The target was a DUF465 domain-containing protein from Verrucomicrobiota, possibly a single domain of the full protein.

Target sequence: MTAENFVDLIEEMVDVKLQQHVESHMKPTPEIAAILAEKKMTDGRRLKQIRAELIRALGEGEAPTRQLQSA

Starting binder sequence: SAERLLRLFRKLKKFLSKEEGKDFLKDIYLIILEDAGVSEKEEEKFEEIFEALLKASEAVYEGNSEEPVREFYRFVERILKRN

Computed backbone of the complex, before any changes:
């Protein structure tokens, strides 16, 4: 993974969490609250994916390389 | 890119005080490490990257943003090349 791609993932993680922080201070209508609840689930899945990618990128410097790429 | 990351840190400054921003980034670091899938070496690398990220963010809060952000990118590049 390139340094730019790695930093892009960190940037996305920070941006998702910052949006959630801003959203947590809203007083939403029930309709908006339902939209935010669905977004929170989607965000959670994306954050898990980003975390896995970051860990994988740092682990490639230690472990037998290429095995994760072929899976 | 350095430009996108600089813009992200300016967004943080817009919504969070300097101390709130530091705690916010620490929480993201903890999310990365929250699971058993991270080795001790990976944890050390993340800690180094996170400390560099905090320095870059703090520099943006203080208005001295361009060089610390570029240094952060060079540091990440170095860490990813380290075996």
């Amino acid at each position: 993974m390139t340094a730019e791609n790695f930093v892009d993932l960190i940037e996305e993680m920070v941006d998702v969490k910052l949006q959630q922080h801003v959203e947590s201070h809203m007083k939403p209508t029930p309709e908006i609250a339902a939209i935010l609840a669905e977004k929170k689930m989607t965000d959670g899945r994306r954050l898990k994916q980003i975390r896995a990618e970051l860990i994988r990128a740092l682990g490639e410097g230690e472990a037998p390389t290429r095995q994760l790429q072929s899976a | 890119s350095a430009e996108r990351l600089l813009r992200l840190f300016r967004k943080l400054k817009k919504f969070l005080s300097k101390e709130e921003g530091k705690d916010f980034l620490k929480d993201i670091y903890l999310i990365i490490l929250e699971d058993a899938g991270v080795s001790e070496k990976e944890e050390e690398k993340f800690e180094e990257i996170f400390e560099a990220l905090l320095k870059a963010s703090e520099a943006v809060y203080e208005g001295n943003s361009e060089e610390p952000v570029r240094e952060f990118y060079r540091f990440v590049e170095r860490i990813l090349k380290r075996n």

All structures and binding effects described here were computed, and none was measured.

The first mutant of the binder was L8F/I28P. In helix 1, L8 lay against target E11, V14 and D15, and in helix 2, I28 lay against target M13, V14 and K17. The pair was predicted to hurt binding, so the starting design remained the running best. F8 kept the leucine's partners, but P28 made no lasting contact. Proline lacks a backbone NH and may have distorted helix 2, although its effect could not be separated from that of F8.

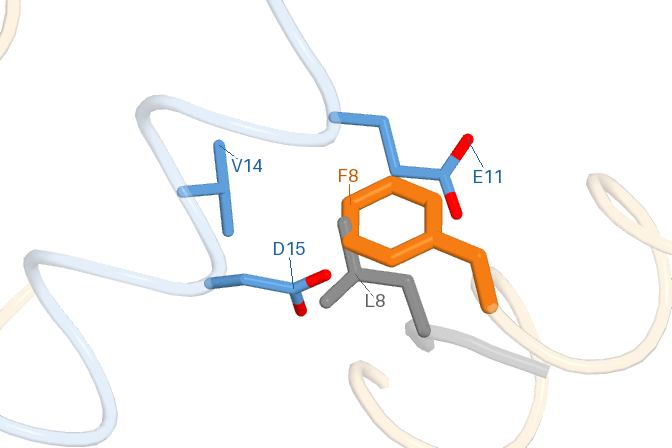
L8F beside target E11, V14 and D15, with the old side chain gray, the new one orange and target residues blue. Throughout, dashed lines are the polar contacts of just the one model drawn; only those that persist from model to model count as bonds in the text.

The next mutant, I28M, changed only the isoleucine facing target M13, V14 and K17. Its predicted binding was on par with that of the running best, and it was not kept. Methionine reached target M13 and V14 but not K17. A flexible hydrophobic chain could apparently cover part of this patch, though without benefit.

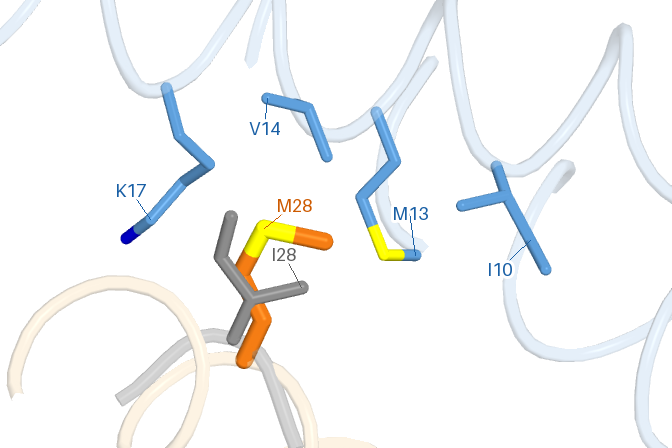
I28M with target I10, M13, V14 and K17.

In E42K/L80I, the helix 3 glutamate had rested on target L58 and G59, and the helix 4 leucine on target A3, F6 and A57. Carrying both substitutions, the binder was predicted to bind better and became the running best. K42 kept the old contacts and added target I55, including a hydrogen bond to its backbone. I80 retained target A3 and F6, and binder F50 gained target I10. Unlike glutamate, lysine can donate a hydrogen bond to a backbone carbonyl, which may have helped, but neither substitution was tested alone.

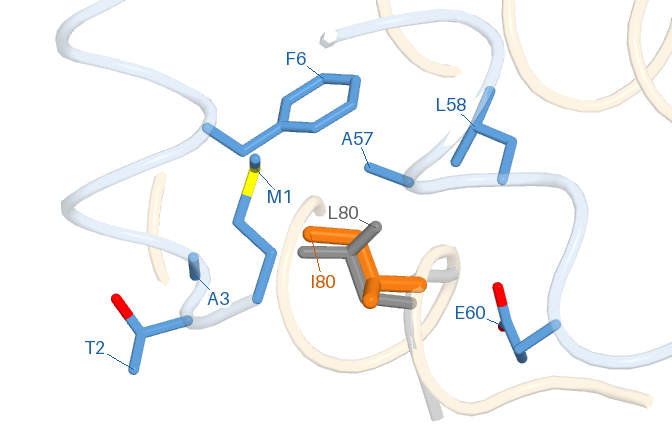
L80I with target M1, T2, A3, F6, A57, L58 and E60.

I31D/E77Q altered helices 2 and 4. I31 touched target M13 and hydrogen-bonded through its backbone to target R51, while E77 only grazed target A3. The pair appeared neutral for predicted binding and was set aside. D31 exchanged the isoleucine's contacts for a salt bridge with target K17, and Q77 settled against target A3. The gains and losses may simply have balanced.

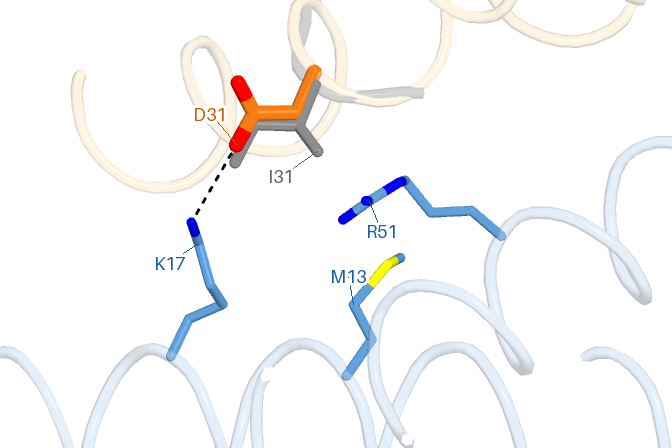
I31D with target M13, K17 and R51.

R4Y/E77I replaced the helix 1 arginine that formed salt bridges with target D8 and E11, along with the glutamate at the edge of target A3. Computed binding was far weaker than that of the running best. I77 contacted target A3, but Y4 merely brushed target E11, and binder L5 lost its backbone hydrogen bond to that residue. Removing a positive charge from an acidic patch was the likeliest cause, although I77 may have contributed.

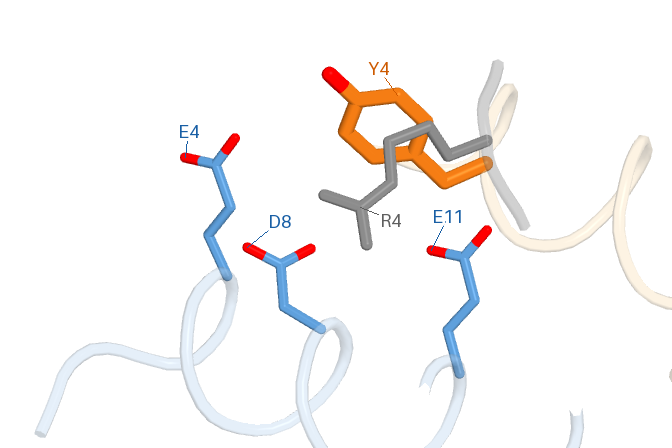
R4Y with target E4, D8 and E11.

I28M was then tried on the E42K/L80I background, where the isoleucine still met target M13, V14 and K17. With this substitution, the binder was predicted to bind worse than the running best. Methionine again missed target K17, and this time binder L5 lost target E11 and binder F50 lost target I10. The incomplete fit of methionine thus seemed tolerable in one background and costly in another.

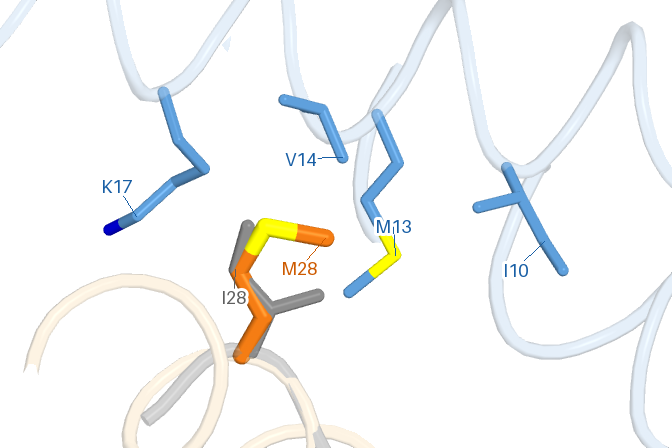
I28M in the E42K/L80I background, with target I10, M13, V14 and K17.

L16H/R82H changed two loop residues, of which L16 lay against target H21 and R82 had no persistent partner on the target. The pair was predicted to hurt binding greatly. H16 still met target H21, and H82 remained free. Farther away, the hydrogen bonds from binder L5 to target E11 and from binder K42 to target I55 disappeared. The local contacts did not explain so large a loss.

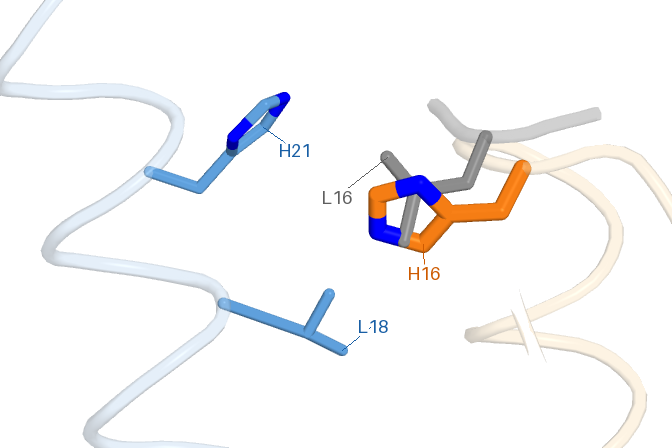
L16H with target L18 and H21.

F72W enlarged a helix 4 aromatic residue that rested on target V7. The modelled binding of this mutant was far weaker than that of the running best. Tryptophan reached both target V7 and I10, yet the hydrogen bonds made by binder L5 and K42 were again lost. The larger ring may have shifted the binder's seating, so that an added local contact came at the expense of the wider fit.

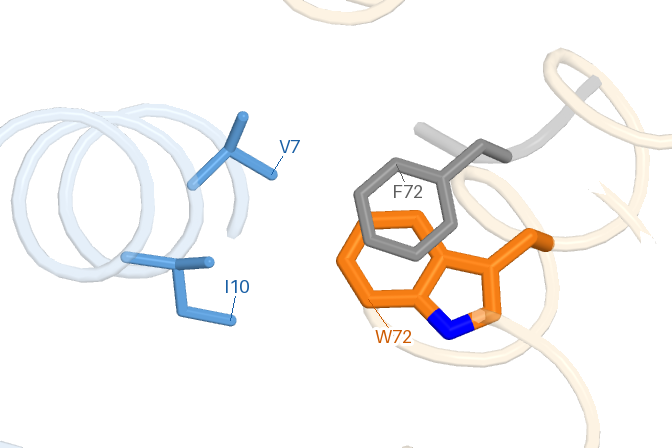
F72W with target V7 and I10.

F46L replaced the helix 3 phenylalanine that covered target L54, I55 and L58. Carrying this substitution, the binder was expected to bind better, and it became the running best. L46 touched only target L58, but binder I32 gained target I55, and binder K45 regained a hydrogen bond to the backbone of target L58. Binder K42 and Y73 lost hydrogen bonds to target I55 and E11, respectively. The smaller side chain perhaps let its neighbors settle more comfortably against the target helix.

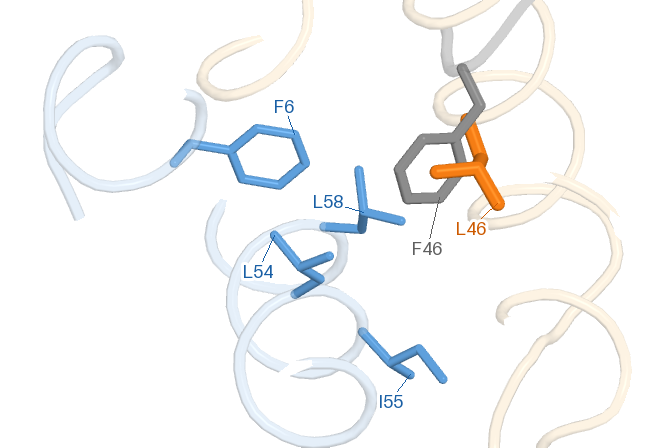
F46L with target F6, L54, I55 and L58.

L25P/L46I changed a helix 2 leucine that lightly touched target V14 and the new leucine against target L58. The prediction was a severe loss of binding. The mutant could not be placed reliably on the target, so its contacts could not be read. Proline may have disrupted helix 2, and the β-branched isoleucine may have fitted poorly in helix 3, but their effects were not separated.

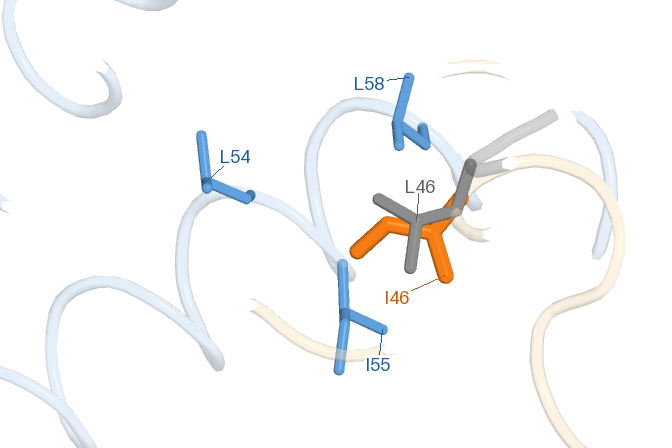
L46I with target L54, I55 and L58.

N83L replaced the binder's C-terminal asparagine, which hydrogen-bonded to the backbone of target A63. Predicted binding was much weaker than that of the running best. L83 found no stable partner. A leucine side chain cannot form hydrogen bonds, so the terminus may have lost an anchor, although the effect was large for so peripheral a contact.

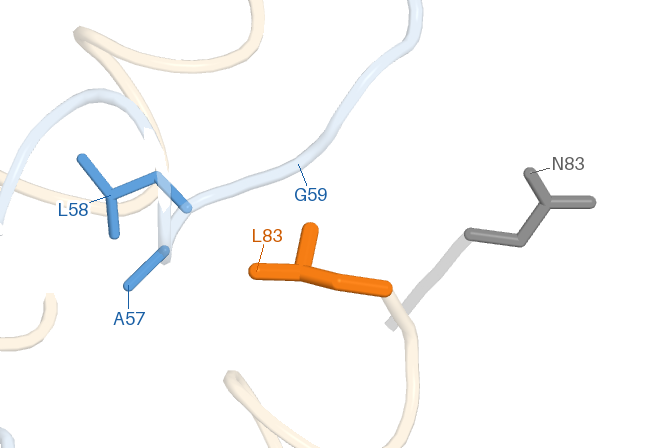
N83L with target A57, L58 and G59, with the old binder laid onto the new pose.

K11Q removed the charge from a helix 1 lysine that formed a salt bridge with target D15 and lay against target L18. With glutamine there, the binder was predicted to bind like the running best, and the substitution was not kept. Q11 lost the salt bridge and only skimmed target L18. The ion pair apparently contributed little, as is common when charges are exposed to water.

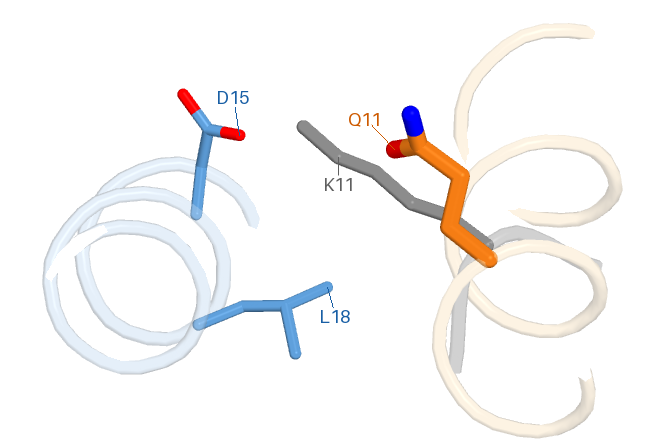
K11Q with target D15 and L18.

In L12Q/S39A, the helix 1 leucine had contacted target V14 and L18, and the loop serine had just reached target E62. The pair seemed neutral for computed binding and was not carried forward. Q12 touched both hydrophobic residues only faintly, and A39 had no regular partner. Binder F24 gained target V14, and binder K42 and Y73 recovered their hydrogen bonds, which may have compensated.

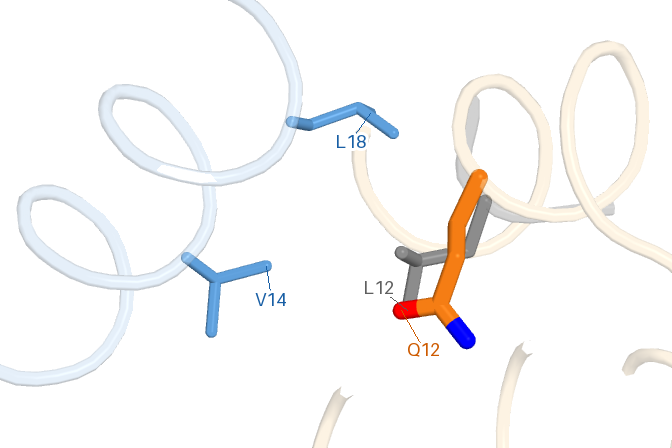
L12Q with target V14 and L18.

V38P altered the loop between helices 2 and 3, where the valine sat against target I55. This mutant's predicted binding fell far below that of the running best. P38 still touched target I55, but binder D35 no longer did, and binder I31 lost its backbone hydrogen bond to target R51. Proline probably constrained the loop in a shape that displaced these neighbors.

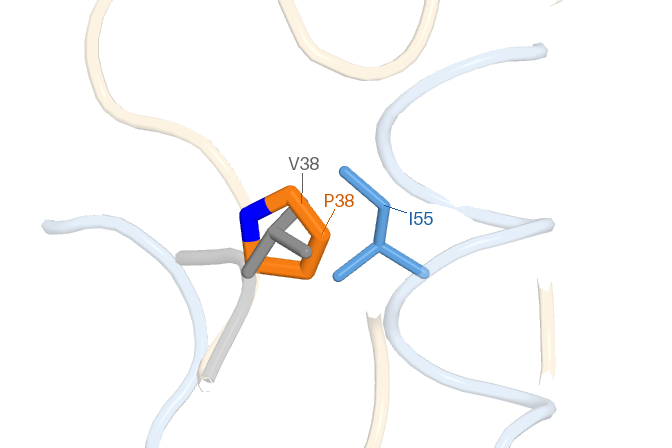
V38P with target I55.

V76I/E77G changed adjacent residues of helix 4. V76 contacted target A3, F6 and V7, while E77 now lay against target A3 and hydrogen-bonded to its backbone. Carrying the pair, the binder was predicted to bind worse than the running best. I76 kept the valine's partners, whereas G77 lost the hydrogen bond and scarcely reached target A3. Glycine may also have loosened the helix, though crowding by I76 could not be excluded.

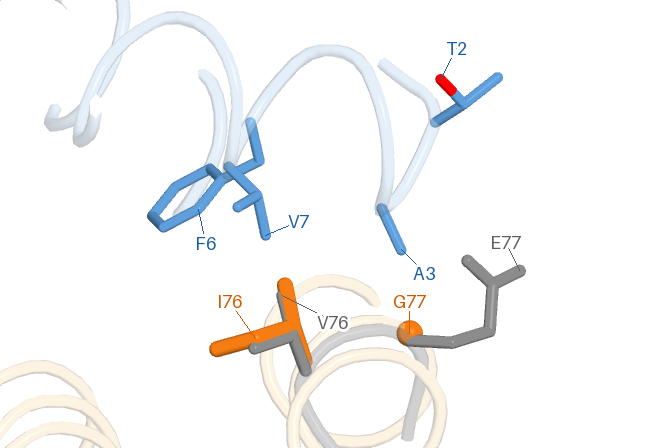
V76I and E77G with target T2, A3, F6 and V7.

K11R/A36E replaced the lysine that met target D15 and L18, together with a loop alanine that had no consistent target contact. The pair was predicted to help binding and became the running best. R11 preserved the lysine's interactions, and E36 made no stable contact. Nearby, binder E34 gained a salt bridge with target R51 and binder D35 reached target A52, while binder F24 gained target V14. E36 may have adjusted the loop, or arginine may have paired better with target D15, but neither was tested alone.

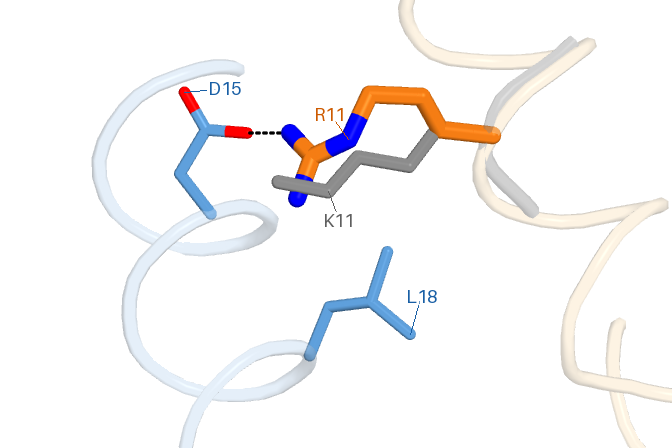
K11R with target D15 and L18.

This last mutant was the best design overall. It carried K11R, A36E, E42K, F46L and L80I, and it was predicted to bind far better than the starting design, with a confidently modelled interface.

Final binder sequence: SAERLLRLFRRLKKFLSKEEGKDFLKDIYLIILEDEGVSEKKEEKLEEIFEALLKASEAVYEGNSEEPVREFYRFVERIIKRN

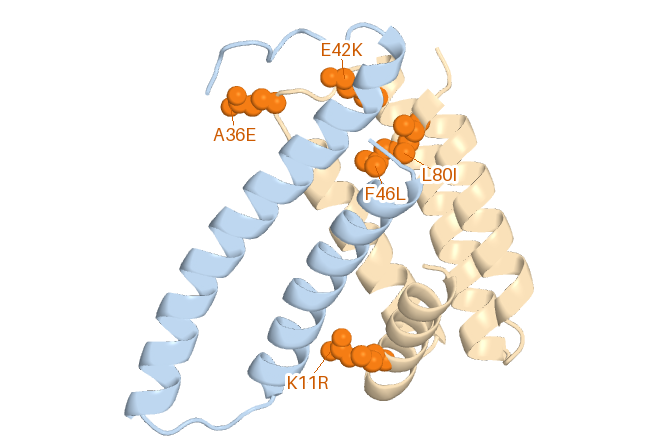
The final complex, with the target pale blue, the binder pale orange and the side chains that differ from the start as orange spheres.

The predictions favored a binder that covered the target's hydrophobic helical surfaces with side chains of the right size. Binder L8, F15, F24 and I28 together covered target M13, V14, L18 and V22, with isoleucine the safer choice over methionine at position 28. Binder I49, F50, F72, V76 and I80 covered target A3, F6, V7 and I10, and binder I32, V38 and L46 covered target L54, I55 and L58. Extra bulk was disfavored where it was tested alone: leucine outperformed phenylalanine at position 46, and phenylalanine outperformed tryptophan at position 72.

Around this surface, the favored design placed complementary charges, with binder R4 at target D8 and E11, binder E34 and D35 at target R51, and binder K41 at target E62. The improved mutants also brought lysine at binder position 42, beside target I55 and L58, and arginine at position 11, although the charge at 11 appeared dispensable. Positions 12 and 31 accepted polar residues in double mutants without predicted gain. The predictions argued for keeping the polar N83 and against proline at position 38. Less certainly, because these came in pairs, they argued against proline in helix 2, glycine at position 77, the histidine pair at 16 and 82, and the loss of R4.